Fitting a nanobody to a RelE/ParE family toxin

How can a binder cover a surface that is oily in one place and charged right beside it? This site, on a type II toxin-antitoxin system RelE/ParE family toxin from a Flavobacteriales bacterium, mixes leucines and a tryptophan with a cluster of glutamates, mostly on helices. Burying nonpolar side chains is generally favorable, while burying a charge without a partner is costly.

The target sequence is: MTLEVSTSARQRLLGIWKRIRDGSSVERAEKVEERLLLRANELLAEPLKGPPEPHLAELNEGHRFLLLGRYKIIYRIIGEVIHITDFFDTKQHPSRMRG

The starting binder, a nanobody of 124 residues, is: QVQLQESGGGLVQAGGSLRLSCAASGRPVILLTMGWFRQAPGKEREFVAAVRWMFGGTYYADSVKGRFTISRDNAKNTVFLQMNSLKPEDTAVYYCAGTTKADFRARASEYDYWGKGTQVTVSS

This is the structural model for those sequences.
Amino acid sequence: MTLEVSTSARQRLLGIWKRIRDGSSVERAEKVEERLLLRANELLAEPLKGPPEPHLAELNEGHRFLLLGRYKIIYRIIGEVIHITDFFDTKQHPSRMRG
Amino acid sequence: QVQLQESGGGLVQAGGSLRLSCAASGRPVILLTMGWFRQAPGKEREFVAAVRWMFGGTYYADSVKGRFTISRDNAKNTVFLQMNSLKPEDTAVYYCAGTTKADFRARASEYDYWGKGTQVTVSS
Repeated sequence: MTLEVSTSARQRLLGIWKRIRDGSSVERAEKVEERLLLRANELLAEPLKGPPEPHLAELNEGHRFLLLGRYKIIYRIIGEVIHITDFFDTKQHPSRMRG
Repeated sequence: QVQLQESGGGLVQAGGSLRLSCAASGRPVILLTMGWFRQAPGKEREFVAAVRWMFGGTYYADSVKGRFTISRDNAKNTVFLQMNSLKPEDTAVYYCAGTTKADFRARASEYDYWGKGTQVTVSS
């Protein structure tokens, strides 16, 4: 199993990073980045760990999520690859979630 | 576990160039910081360069700034060290290192994963 972060998920994580940097500090932004990616790394050992994501169920593409605080890490498994599709801030409307 | 493997070392004349590679293999975690350390005989292991995974700065020891360039290819889980304008003082075993921490670290004790090293010898 390998882990791949989509272009849109990378953009979402950058947005989170910048908001925390601007609202707090670079050090805090780096800590949140670290925690999110450590959480995502758990999937390499346990790819089915996250439950199905109900807000993306209509896509029928097997999206799952992990929680870290207010954030969801949205992912799906295609073959031997775990695809991270979003780092979603649950303070935002679910329609902004990316599959 | 993550396994790191260096390649590209060798013998080179002063003023020459080498490109070191380090591949991560096994069951790869995302290593948020990867870097290079070096150790000359009878000396302590010293920091050379580091690069962050995604939002990234590169960091260099003063002794190599302007001569060495670190880069990484996250799709291949590989980090590179381009070494130009080599000096005899650059002669050392070069070690690849990695950590799951996001912040830059110059101390060897702060890295969790290590390669076995590759010899670089710069003749005058």

Numbering runs sequentially along each chain and follows no antibody scheme. Nothing here is measured in an experiment: structures and binding outcomes alike are computational predictions.

At the start, the binder's CDR1 loop lies against target L3, E34, L37 and N41. CDR2 covers the nonpolar patch around target L13, L14 and W17 and pairs with nearby glutamates, while CDR3 meets target E30, E34 and L38. Each trial makes its substitutions in the working design, the best binder so far.

1. Does R52T/A102N disrupt the binder's association with the target? Yes, association is predicted to suffer. In the working design, R52 of CDR2 forms salt bridges with target E30 and E33, and A102 of CDR3 rests on E30. The variant cannot be placed reliably. Losing the positive charge is a plausible cause, though the asparagine may contribute.

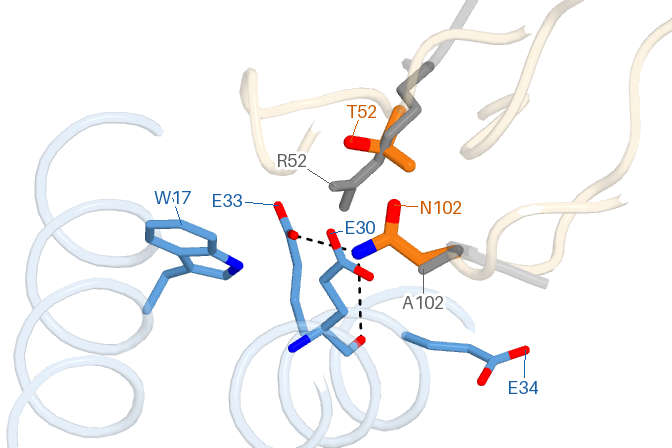
Substitutions R52T and A102N are shown near target W17, E30, E33 and E34, with old side chains gray, new ones orange and target residues blue. Each close-up shows one of several predicted models, with close polar atoms joined by dashes; the text goes by what most predictions agree on, which may be fewer bonds.

2. How does the L32R/T100I variant fare against the target compared with the working design? It is predicted to fare worse. Binder L32, in CDR1, lies against target E34 and L37, and T100, in CDR3, against target L38. Arginine might seem suited to the glutamate and isoleucine to the leucine, yet no dependable binding arrangement emerges, and the blame cannot be divided.

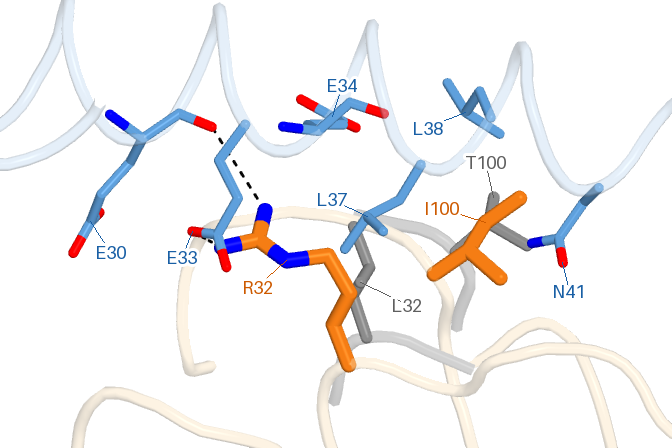
L32R and T100I appear with target E30, E33, E34, L37, L38 and N41.

3. Is the K101H variant a weaker or stronger partner for the target? Apparently neither, by prediction. Lysine at this CDR3 position leans on target E34, and histidine forms a hydrogen bond to it, while binder I30 loses its packing against target N41. The new bond brings no net benefit, so K101 stays.

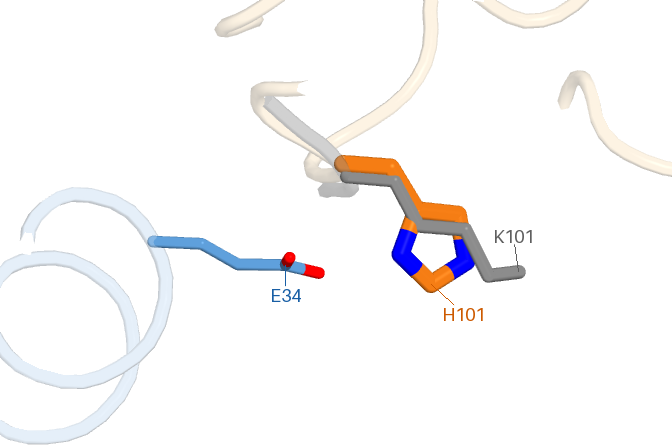
K101H is shown beside target E34.

4. Does V29Q/A102F disrupt association? Yes, the prediction is for poorer binding. Binder V29, in CDR1, only grazes target N41 and L44, and A102 sits against target E30. The variant's position on the target is uncertain, but a large aromatic ring may fit badly among the glutamates. The glutamine could also be responsible.

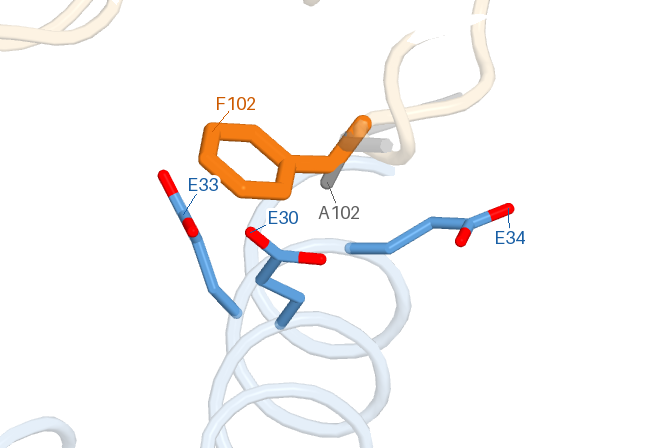
A102F is drawn near target E30, E33 and E34, with the variant laid onto the earlier design's pose.

5. How does P28L/A102D compare with the working design? It fares worse in the model. Binder P28, in CDR1, has only slight contact with target L44, and the variant yields no trustworthy complex. Aspartate at binder position 102 would put a negative charge beside target E30, so repulsion is a reasonable, if untested, explanation.

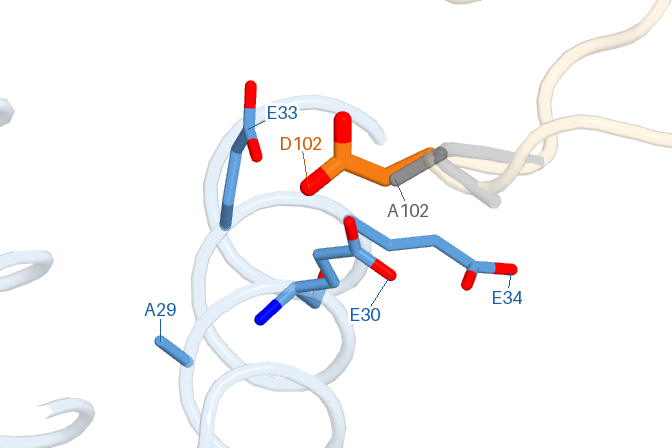
A102D is drawn near target A29, E30, E33 and E34, with the variant laid onto the earlier design's pose.

6. Is V29I/A108P a weaker or stronger partner? Weaker, the prediction suggests. Binder V29 brushes target N41 and L44, while A108 in CDR3 has no lasting contact with the target. With the variant not reliably placed, contacts explain little. Proline restricts the backbone and might reshape CDR3, but its effect is not isolated.

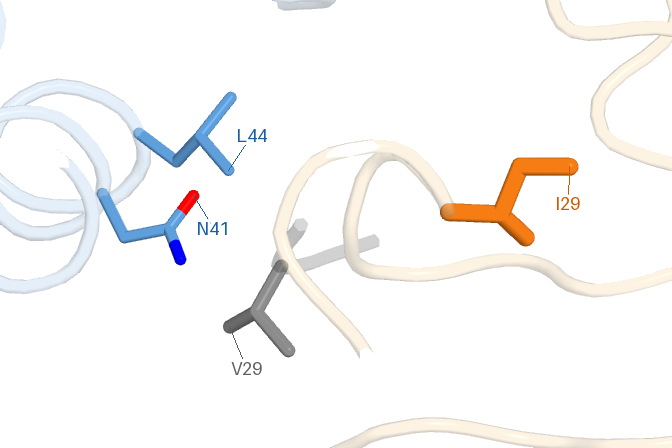
V29I is drawn near target N41 and L44, with the variant laid onto the earlier design's pose.

7. Does M54H disrupt association? Yes, association is computed to weaken. The methionine, in CDR2, fits against target R10 and L13, and with histidine the model finds no convincing way to bind. This lone substitution suggests that a polar ring suits the nonpolar patch poorly.

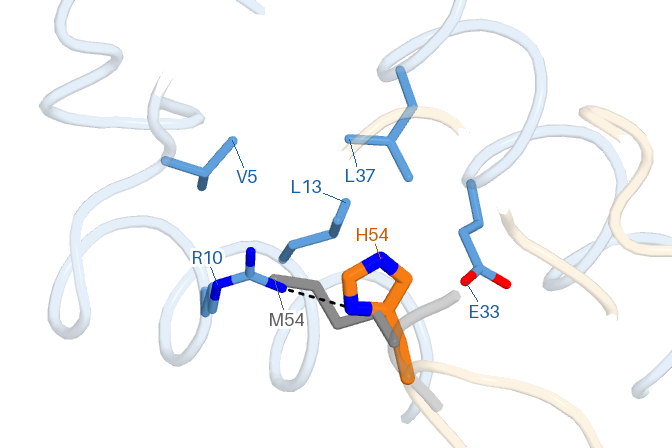
M54H appears with target V5, R10, L13, E33 and L37.

8. How does I30V fare against the working design? About equally, by prediction. Both side chains at this CDR1 position touch target L3 and N41, and both residues hydrogen-bond to N41 through the backbone, which shortening a side chain need not disturb. Binder T100 loses contact with target L38, and I30 is retained.

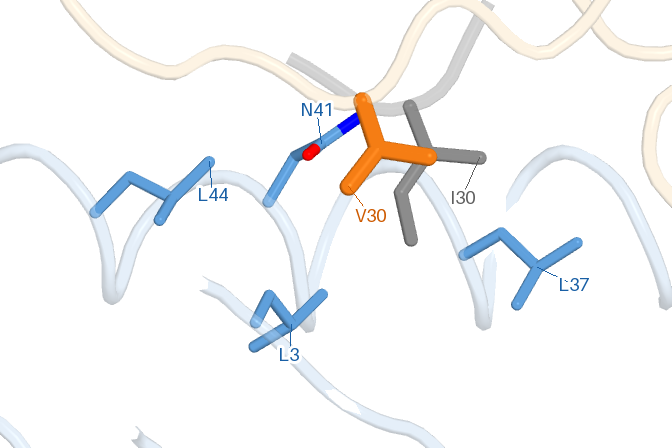
I30V is shown among target L3, L37, N41 and L44.

9. Is R27L/V29F a weaker or stronger partner? Neither, as modelled. In CDR1, R27 skims target L44 and A45, whereas leucine makes no consistent contact. Phenylalanine at binder position 29 touches target N41 and L44 as lightly as valine does. The added nonpolar surface seems to go unused, and neither substitution is kept.

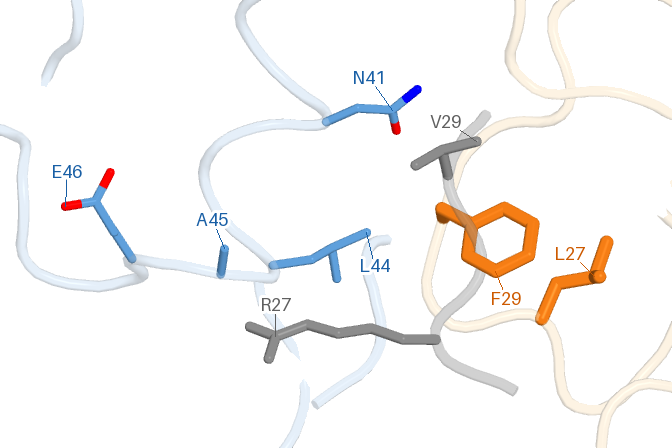
R27L and V29F appear with target N41, L44, A45 and E46.

10. Does L32A disrupt association? No, association is predicted to improve greatly. Leucine presses on target E34 and L37, while alanine just reaches L37, and the interface rearranges. Binder P28 now packs against target T2 and L44, and binder I30 against L37. Packing is lost between binder I30, M54 and F55 and target N41, R10 and E33, respectively. The likely lesson is that a large side chain here keeps neighboring residues from settling. L32A enters the working design.

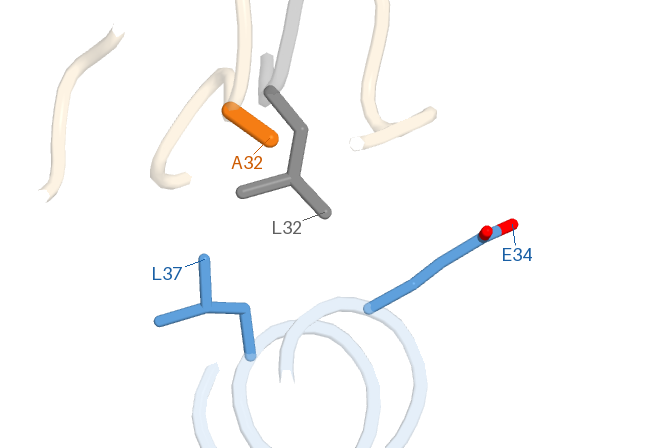
L32A is shown beside target E34 and L37.

11. How does W53L/M54H fare against the new working design? Far worse, by prediction. In CDR2, W53 covers target V5, R10 and L37, and M54 now reaches target L13, L14, W17 and E33. The variant has no credible placement. Histidine is already unfavorable alone in trial 7, so the cost of shrinking the tryptophan remains unknown.

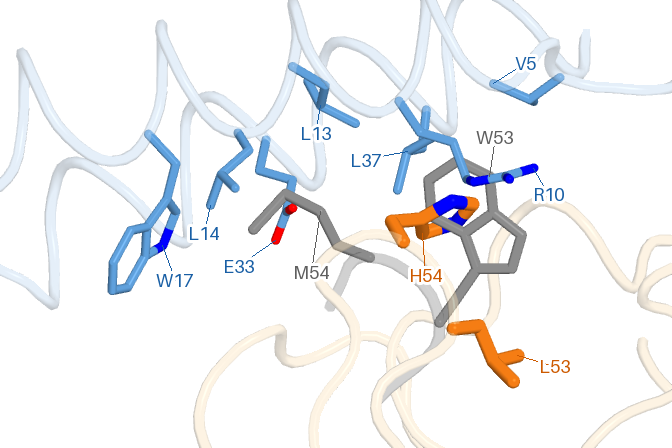
W53L and M54H appear with target V5, R10, L13, L14, W17, E33 and L37.

12. Is M54I/T100Y a weaker or stronger partner? Much weaker, according to the model. Isoleucine keeps target L13 and E33 but loses L14 and W17, while tyrosine meets target L38 as threonine does. Binder I30 gains target V5, and P28 leaves target L44. Isoleucine branches close to the backbone and may lack the shape to span the patch, though the bulky tyrosine could share responsibility.

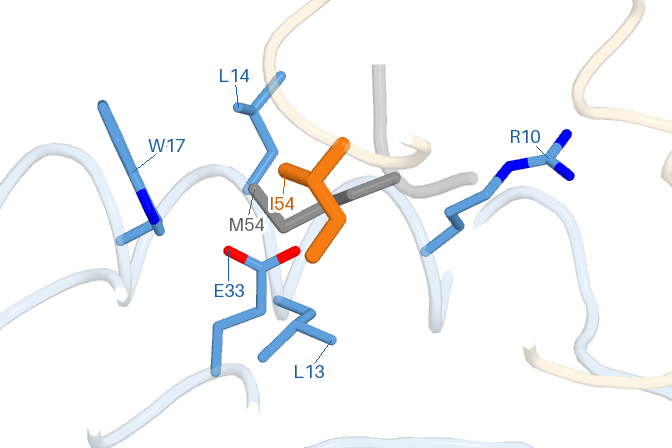
M54I is shown among target R10, L13, L14, W17 and E33.

13. Does R52H/T100D disrupt association? Yes, it is predicted to do so severely. Binder R52 forms a salt bridge with target E33, and T100 rests on target L38; the variant cannot be positioned with confidence. Histidine is shorter than arginine and usually neutral, and aspartate brings negative charge toward a leucine on an acidic face. Either could hurt.

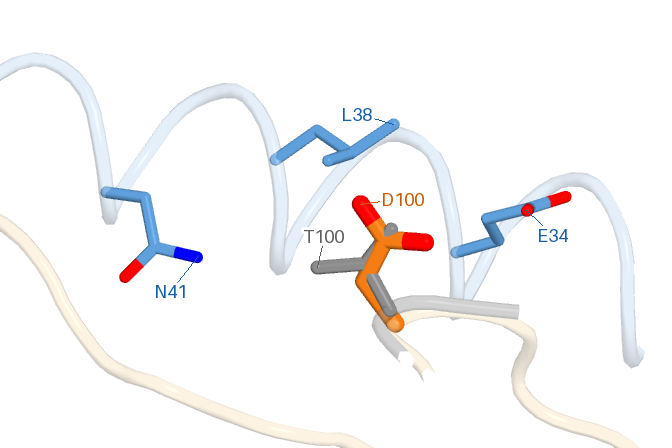
T100D is shown near target E34, L38 and N41.

14. How does V29I/D103S compare with the working design? It is predicted to fare better. Isoleucine keeps valine's contacts with target N41 and L44, which by now are firm, although binder P28 slips off L44. In CDR3, D103 sits near the like-charged target E30, and neutral serine touches it only lightly. Relief of repulsion is a plausible reason, but neither substitution is tested alone. Both are carried forward.

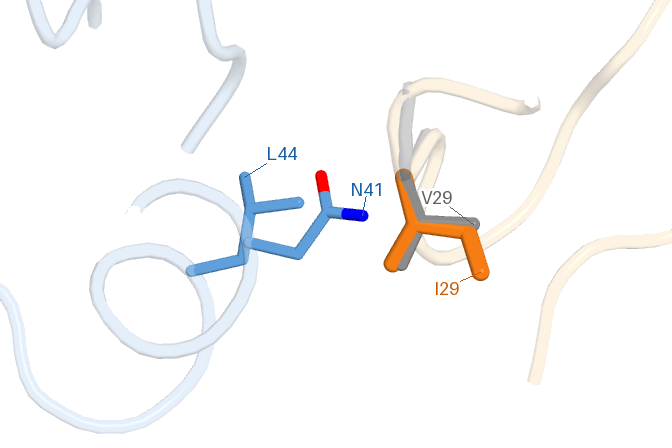
V29I is shown beside target N41 and L44.

15. Is W53F/T100H a weaker or stronger partner? The prediction shows little difference. Phenylalanine covers target V5, R10, L13 and L37 just as tryptophan does, and histidine keeps target L38. Binder A102 gains a backbone hydrogen bond to target E34, while K101 loses E34 and binder I30 loses target L37. A smaller aromatic ring seems tolerable, but the working design is unchanged.

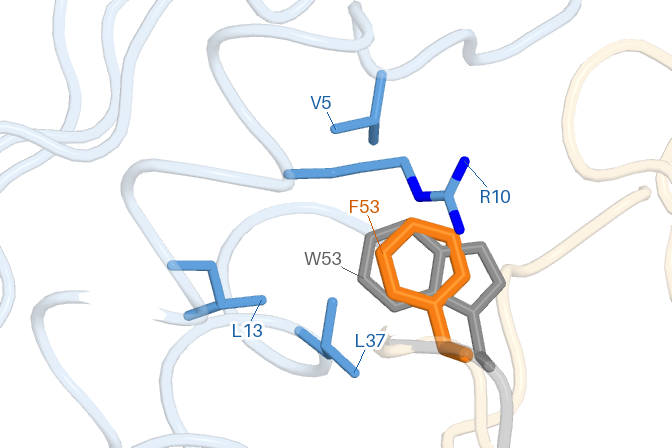
W53F appears with target V5, R10, L13 and L37.

16. Does P28L/M54L disrupt association? No, association is promoted in the model. Binder position 28 trades contact with target T2 for a light touch on L44. Leucine at position 54 preserves methionine's contacts with target L13, L14, W17 and E33, perhaps with less flexibility to lose on binding. The contacts alone do not explain the gain or assign it to either substitution. Both join the working design.

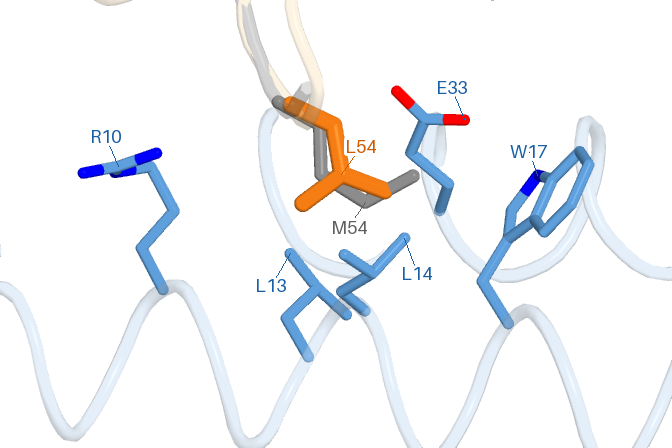
M54L is shown among target R10, L13, L14, W17 and E33.

17. How does I29V/F55L fare against the working design? Far worse, by prediction. Valine still meets target N41 and L44, and leucine, like the CDR2 phenylalanine it replaces, meets target L14 and W17. Binder L28, I30 and W53 even gain target T2, V5 and L13, respectively, so the contacts do not account for the drop. An aromatic ring may fit W17 better, although the shortening at position 29 could also matter.

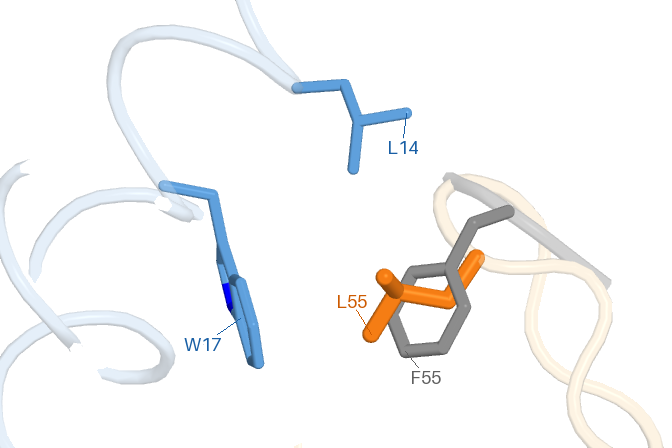
F55L is shown beside target L14 and W17.

18. Is L54V/F55Y a weaker or stronger partner? Weaker, the model indicates. Valine keeps target L13, L14 and E33 but falls short of W17, while tyrosine keeps W17 and loses L14. Binder W53 picks up target L13. A shorter side chain and an added hydroxyl may both cover this patch less well, and neither is kept.

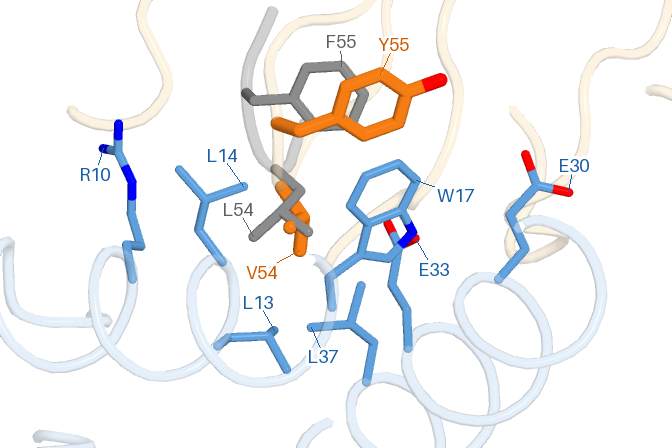
L54V and F55Y appear with target R10, L13, L14, W17, E30, E33 and L37.

The best design overall comes from trial 16 and carries P28L/V29I/L32A/M54L/D103S. It is predicted to bind far better than the starting nanobody, with a confidently modelled interface.

Its sequence is: QVQLQESGGGLVQAGGSLRLSCAASGRLIILATMGWFRQAPGKEREFVAAVRWLFGGTYYADSVKGRFTISRDNAKNTVFLQMNSLKPEDTAVYYCAGTTKASFRARASEYDYWGKGTQVTVSS

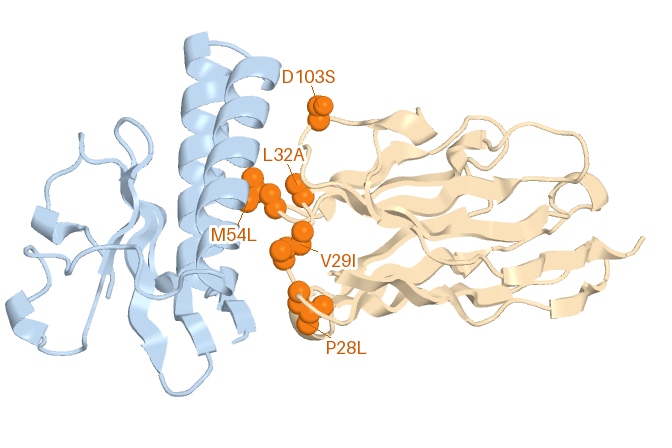
The whole final complex shows the target in pale blue and the binder in pale orange, with side chains that differ from the start as orange spheres.

What, then, does this target want? On its nonpolar patch, the predictions favor an aromatic residue at binder position 53 against target V5, R10 and L37, a leucine at 54 reaching across to target W17, and phenylalanine at 55 against target L14 and W17. In CDR1 they favor aliphatic residues at 29 and 30, which cover target L3, L37, N41 and L44, with a backbone hydrogen bond to N41. The clearest single gain comes from a small alanine at binder position 32.

Along the acidic stretch, the favored design keeps R52 paired with target E30 and E33, K101 against target E34, a small A102 and a neutral S103, with T100 on neighboring target L38. The predictions argue against bulk at binder position 32 and histidine at 54. More tentatively, because the evidence comes from paired substitutions, they discourage isoleucine or valine at 54, replacing R52, A102 or F55, and placing negative charge in CDR3 near the target's glutamates.